How does a small helical protein grip a surface that mixes greasy side chains, exposed backbone and scattered charges? Nonpolar groups need close-fitting cover, while backbone groups that give up water need hydrogen-bond partners in return. That is the problem posed by this site on a transglycosylase SLT domain-containing protein from Acetobacteraceae. All structures and outcomes here come from a prediction model, not measurement, and may not reflect real binding.

The target sequence: MGRAGMTPADFARTVIEPGAAWFAAVTGHVSSVAAKRFLLAVAIQESAITHRAQVLSGGGVGPARGFWQFEQGGGVAGVLRHPASRPMALASCEAASVVAESAPVWRTLEGHDLLAYAFARLLLLTDPYAVPVTPDAAWACYATRLWRPGKPHPSKWTGCWGQALGQYTS

The starting minibinder, 81 residues long: MAEREEREAEREFARGLARLAEVYLRAFLRLLVAVLRDPGLLSDPLTREEFREIAEGYPRNVAKQIEEFREDQEAARRRRR

Backbone model:
């Protein structure tokens, strides 16, 4: 599962690139390099790209699912409901044979990396600003506007961004 | 070789815009079918908002995607210098 074997390069090759290709095939939405870089940085920040279900400090399983750590009533419901993302979210769920409702989507995101990428990309689409290309703008996008983690951990962000930039340099 | 890559990227992008148009058309038709099945939805202000967002969403998304596409092409040209 989450293991020492997955590097940012492995994640880009096995999760980001296939997810972007699948999302484009399903919806027509081609992911830019900047979008892929941002989403890689968020995945590293949110899950260390090691786990698909939230790990609580006590060892239990929390409510977040997938490498981008979506919650059922938070990001999942938001992407399904937001007008900017909804048409493509419905198309993505249909292509994945998942009922486009918060609970079944949320359950699916733990094991369906293509759909998880689609939802992460769609959450980014709901942001009113251009896809961020600097670490500070990306932090504001991620932490203040979109994912809004309860414990933000800004000290980790420079490293996460640097790793993502190493994979997506433009 | 760089010119071939740019042409292929442009064709892929254009096909993507056409596919995205199909996604928005299906969303519009789905909403119309829902209203035909339950005309009471016409009284719900959320229905009007959804019709508006579908109608405005495609050109808005196209504008954002063109800008992102231009940035990718420009960055690729800079790397080749």
């Amino acid at each position: 599962m989450g293991r020492a074997g997955m590097t940012p390069a492995d994640f880009a090759r096995t999760v980001i690139e296939p997810g972007a290709a699948w999302f484009a095939a399903v919806t027509g939405h081609v992911s830019s390099v900047a979008a892929k870089r941002f989403l890689l940085a968020v995945a590293i920040q949110e899950s260390a790209i090691t786990h698909r279900a939230q790990v609580l400090s006590g060892g239990g399983v929390g409510p977040a699912r997938g490498f981008w750590q979506f919650e059922q009533g938070g990001g999942v419901a938001g992407v399904l409901r937001h007008p900017a993302s909804r048409p493509m979210a419905l198309a993505s769920c249909e292509a994945a044979s998942v009922v486009a409702e918060s609970a079944p989507v949320w359950r699916t995101l733990e094991g369906h990396d293509l759909l998880a990428y689609a939802f992460a990309r769609l959450l980014l689409l709901t942001d009113p600003y251009a896809v961020p290309v600097t670490p500070d703008a990306a932090w504001a996008c991620y932490a203040t506007r979109l994912w809004r983690p309860g414990k933000p951990h800004p000290s980790k962000w420079t490293g996460c961004w640097g790793q993502a930039l190493g994979q997506y340099t433009s | 070789m760089a010119e071939r890559e740019e042409r292929e990227a442009e064709r892929e992008f254009a096909r993507g815009l056409a596919r995205l148009a199909e996604v928005y058309l299906r969303a519009f038709l789905r909403l119309l079918v829902a209203v035909l099945r339950d005309p009471g939805l016409l009284s719900d202000p959320l229905t009007r908002e959804e019709f508006r967002e579908i109608a405005e969403g495609y050109p808005r998304n196209v504008a954002k995607q063109i800008e992102e596409f231009r940035e990718d092409q420009e960055a690729a040209r800079r790397r080749r210098r």

The binder meets the target with its first and third helices. Each mutant is made from the running best, initially this starting design, and all mutations are in the binder.

## Mutant 1: V23M

V23, on the first helix, nestles among the target's T27, P87, M88 and A91. Methionine here is a predicted regression from the running best.

M23 reaches the same residues, but neighboring contacts shift, and the binder's A27 leaves target P87. The longer side chain probably fits less neatly than compact valine, which stays.

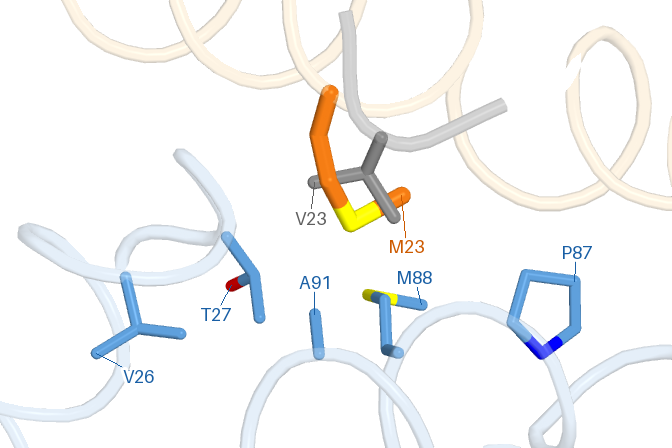
V23M near target T27, P87, M88 and A91, with the old side chain gray, the new one orange and target residues blue. Dashes in these pictures mark polar contacts in a single prediction; the text follows the consensus of the predictions, so the two can differ.

## Mutant 2: R19L

R19 lies along target V26, T27 and G28 and hydrogen-bonds to the backbone of target A25. When R19L is modeled, the complex is about as stable as before.

Leucine loses the hydrogen bond but still covers target T27 and G28, suggesting that nonpolar contact is enough here. With no gain, arginine stays.

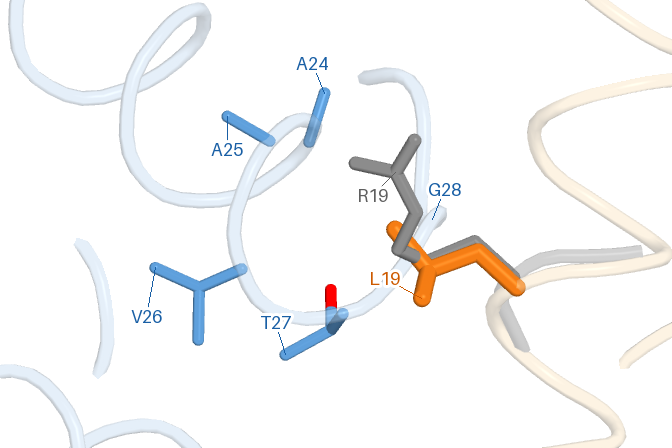
R19L beside target A25, V26, T27 and G28.

## Mutant 3: L17R and E50N

L17 only grazes target G28, while E50, on the third helix, forms a salt bridge with target R86. This variant is predicted to bind far less tightly than the running best.

R17 remains peripheral, N50 has no lasting contact, and the binder's R19 and Q65 lose their original hydrogen bonds to target backbone. The blame cannot be divided, and neither mutation is kept.

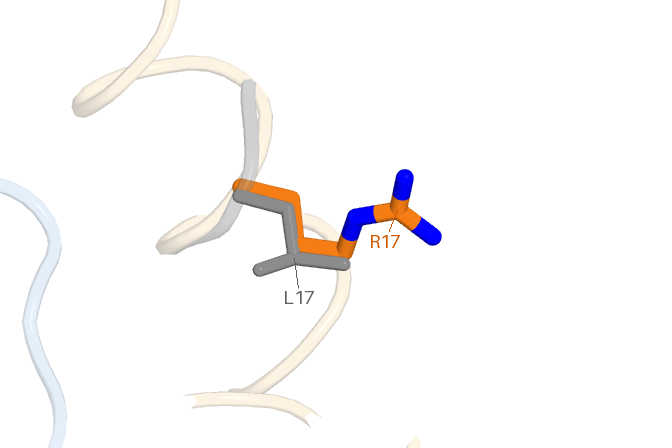
L17R, with no target residue near enough to draw.

## Mutant 4: Y24I and E50R

Y24 rests against target P87, and E50 pairs with target R86. Computed against the running best, the outcome is strongly negative for binding.

I24 falls out of contact, and R50 brings a positive charge close to the target's arginine. Losing a ring that suits proline and adding repulsion could both hurt. The pair is dropped.

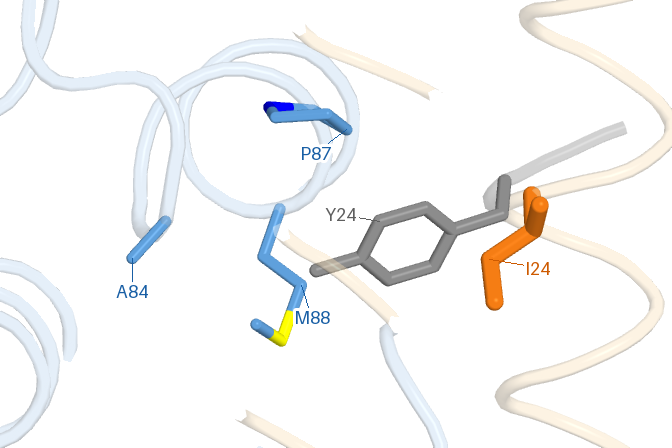
Y24I near target A84, P87 and M88.

## Mutant 5: E53Q and E68R

E53 touches target P83. E68 sits against target S32, hydrogen-bonds to it and forms a salt bridge with target R121. In the model, this variant looks like a worse binder than the running best.

Q53 still touches P83. R68 lies against target V30 and S32 but makes neither polar interaction. Charge reversal is the likelier culprit, though it is not tested alone, and both mutations are discarded.

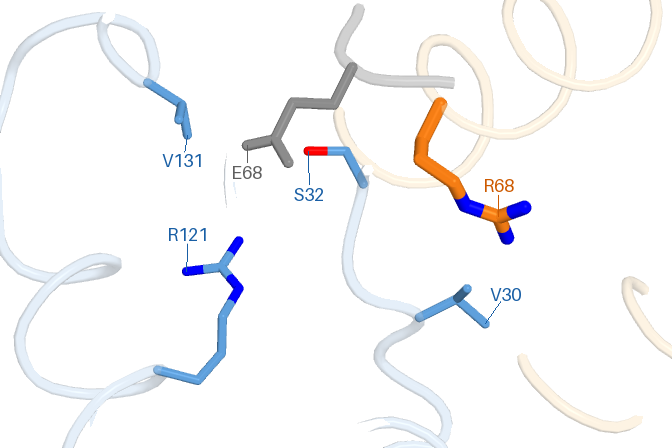
E68R near target V30, S32 and R121.

## Mutant 6: D72S and R79Y

D72 contacts target S32 and V33 and hydrogen-bonds to the V33 backbone, while R79 just brushes the target's T169 and S170. Our model suggests that these mutations hinder recognition of the target.

Neither new residue holds a contact, and the binder's E68 loses its hydrogen bond to S32. Serine may be too short to replace aspartate, although R79Y could contribute. Neither is kept.

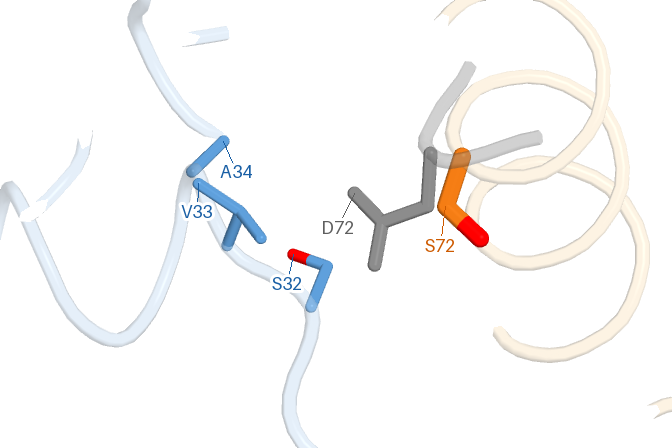
D72S beside target S32, V33 and A34.

## Mutant 7: R11E and E50A

R11 has no persistent target contact, and E50 is the partner of target R86. The prediction shows essentially no change from the running best, which stays in place.

Neither E11 nor A50 engages the target. Unless R11E compensates, the salt bridge is dispensable, perhaps because water competes well for exposed charges. Its loss alone therefore seems unlikely to explain mutants 3 and 4.

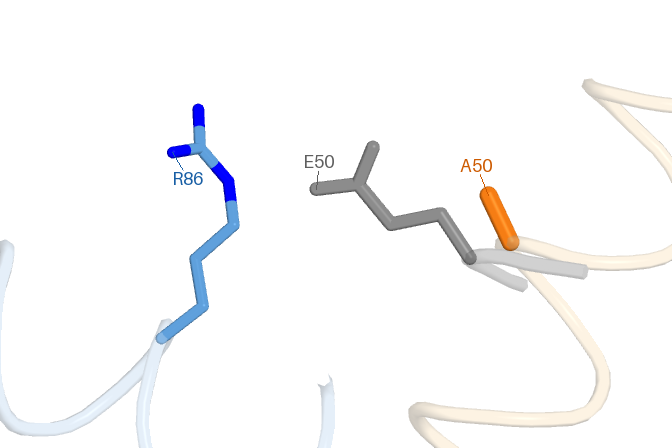
E50A opposite target R86.

## Mutant 8: V23A and E68D

Both mutations shorten a side chain: V23 in the patch around target M88, and E68 beside target S32 and R121. When they are modeled, the complex is severely destabilized.

The binder cannot be placed reliably, so there are no new contacts to read. Alanine might underfill the patch, and aspartate might fall short of R121. Both are dropped.

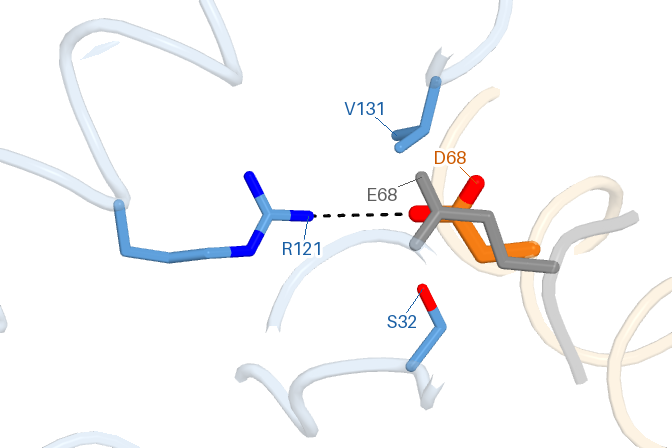
E68D near target S32, R121 and V131.

## Mutant 9: V23Q and Q65L

V23 occupies that same largely nonpolar patch, while Q65 lies against target H29 and hydrogen-bonds to the backbone of target V30. This variant is expected to bind much less tightly than the running best.

Again the binding position is uncertain. Plausibly, an amide is unwelcome in the patch, or the target's loop misses a hydrogen bond that leucine's side chain cannot supply. The pair is set aside.

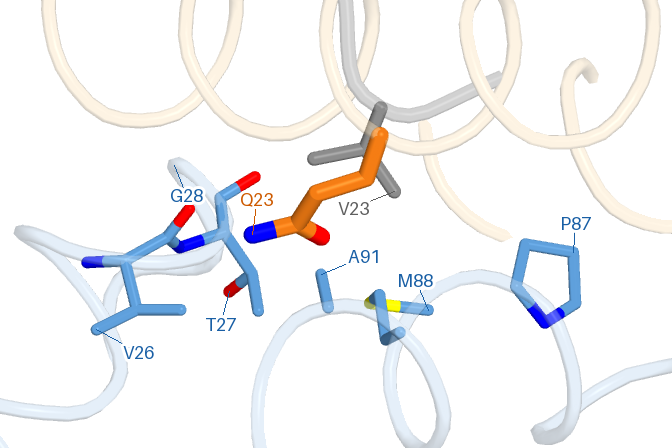
V23Q laid onto the earlier design's pose, among target T27, P87, M88 and A91.

## Mutant 10: I66V

I66, on the third helix, makes no sustained contact with the target. Computed against the running best, I66V is flat for binding and is not adopted.

Valine stays off the target too. Some hydrogen bonds shift elsewhere, and the binder's E50 loses its salt bridge, another hint that this pairing matters little.

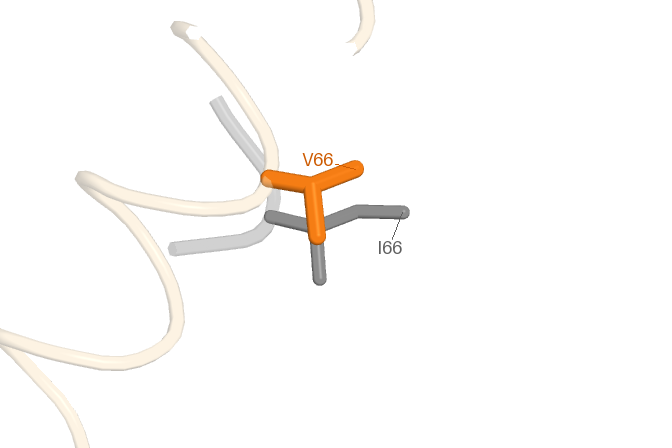
I66V, with no target residue close enough to show.

## Mutant 11: Y24F and E53D

Y24 leans on target P87, and E53 on target P83. In the model, this variant looks like a better binder and becomes the running best.

F24 touches both P87 and M88 of the target, and D53 keeps its contact with P83. The binder's R60 now reaches target A84 and the backbone of target T126. A ring without the hydroxyl may settle more easily onto this nonpolar surface, but the two mutations cannot be credited separately.

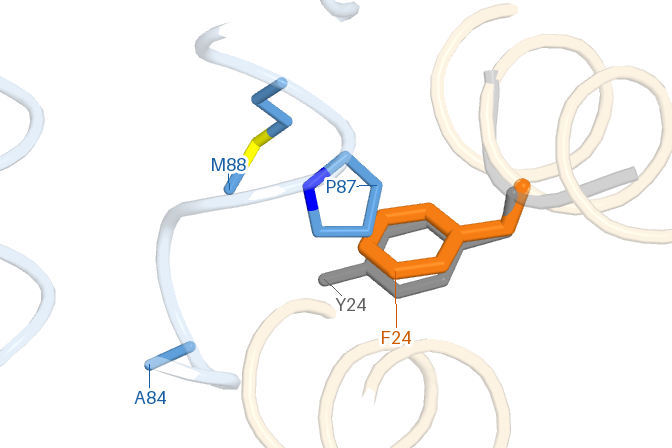
Y24F near target A84, P87 and M88.

## Mutant 12: R19E and E50Q

In the new running best, R19 covers target V26 through G28 and hydrogen-bonds to the V26 backbone. E50 still pairs with target R86. Our model suggests that these mutations greatly hinder recognition, and they are not kept.

No dependable pose emerges. Since leucine is tolerated at 19 and alanine at 50, simply losing the old polar contacts is a weak explanation. Glutamate may instead be repelled by backbone carbonyls at the end of the target's helix.

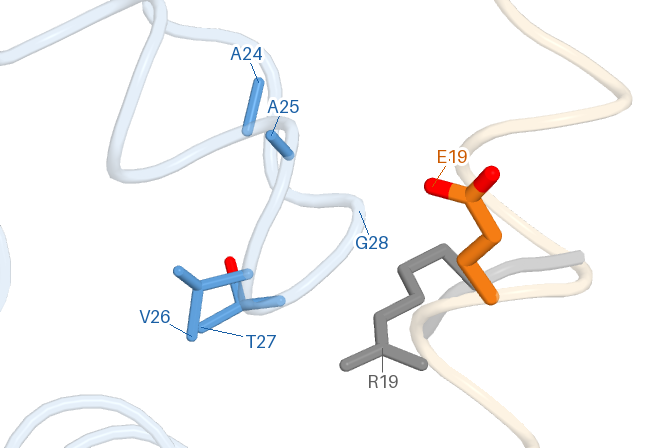
R19E beside target A25, V26, T27 and G28.

## Mutant 13: D53L and N61F

D53 touches target P83. N61 contacts target H29 and M88 and hydrogen-bonds to H29 and the backbone of target A84. The prediction is a large regression from the running best.

L53 keeps P83, and F61 meets target H29, M88 and L125 but makes no hydrogen bonds. The added bulk may cover polar groups without satisfying them, though D53L could share the blame. Both are discarded.

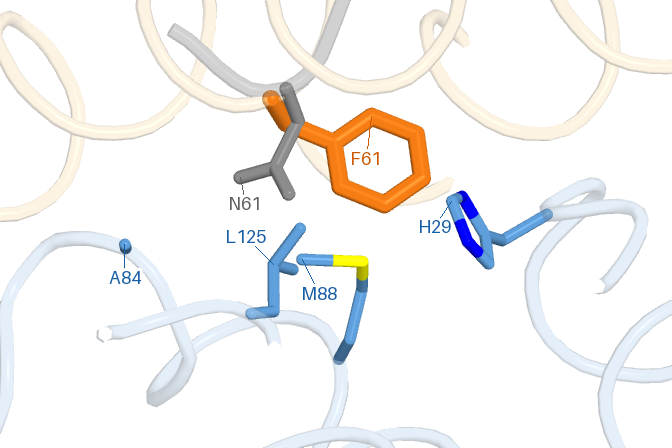
N61F among target H29, A84, M88 and L125.

## Mutant 14: Q65N

Q65 now rests on target H29, hydrogen-bonding to it and to the backbone of target V30. When Q65N is modeled, the complex is stabilized, making this the running best.

N65 bonds to the backbone of both G28 and V30 on the target, while its own backbone bonds to H29. The binder's F13 also gains contact with V30. One methylene shorter, the amide seems better positioned for this loop.

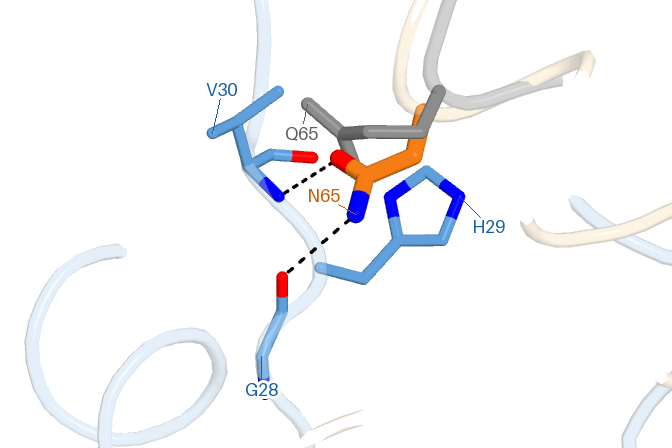
Q65N against target G28, H29 and V30.

## Mutant 15: G16Q

G16, on the first helix, only skims target T27 and G28. The G16Q variant is predicted to bind about as tightly as the running best.

Glutamine settles against G28, so there appears to be room, but the extra contact brings no clear benefit. Glycine stays.

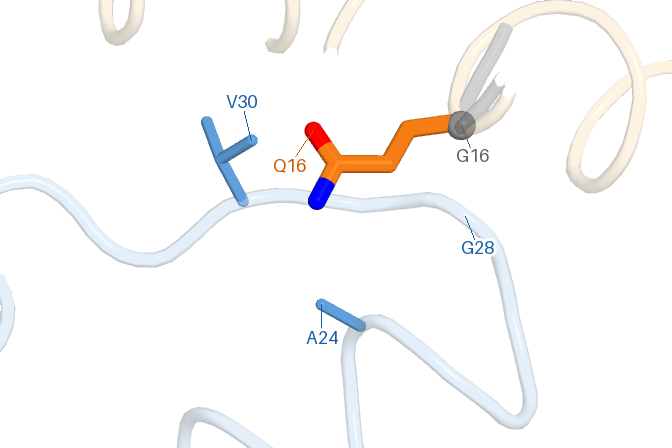
G16Q near target A24, G28 and V30.

## What this target wants

The overall best is mutant 14, carrying Y24F, E53D and Q65N. Its interface is modeled with confidence, and it is predicted to bind far better than the starting design.

Its sequence: MAEREEREAEREFARGLARLAEVFLRAFLRLLVAVLRDPGLLSDPLTREEFRDIAEGYPRNVAKNIEEFREDQEAARRRRR

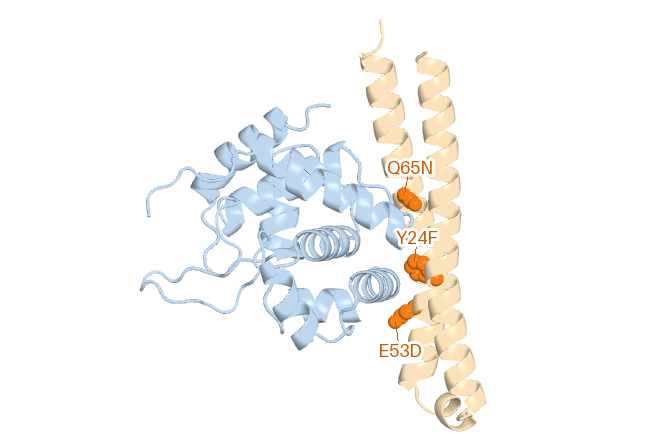
The final complex, with the target pale blue, the binder pale orange and side chains that differ from the start as orange spheres.

On the binder's first helix, the predictions favor compact valine at 23, between target T27, P87, M88 and A91, and an aromatic ring at 24 against target P87. L20 adds contact with target M88, and position 19 accepts arginine or leucine.

On the third helix, they favor polar side chains of the right reach: asparagine at 65 for the target's G28 to V30 loop, asparagine at 61 for the target's A84 backbone, glutamate at 68 for target S32 and R121, and aspartate at 72 for the target's V33 backbone. D53 sits by target P83, while R60 and K64, never varied, bond to target backbone between L125 and Y129. The salt bridge from E50 appears optional.

The predictions argue against lengthening position 23. More tentatively, since the evidence comes from paired mutations, they disfavor shrinking it or making it polar, placing an acid at 19 or a positive charge facing target R86 or R121, and trading the hydrogen-bonding amides at 61 and 65 for greasy side chains.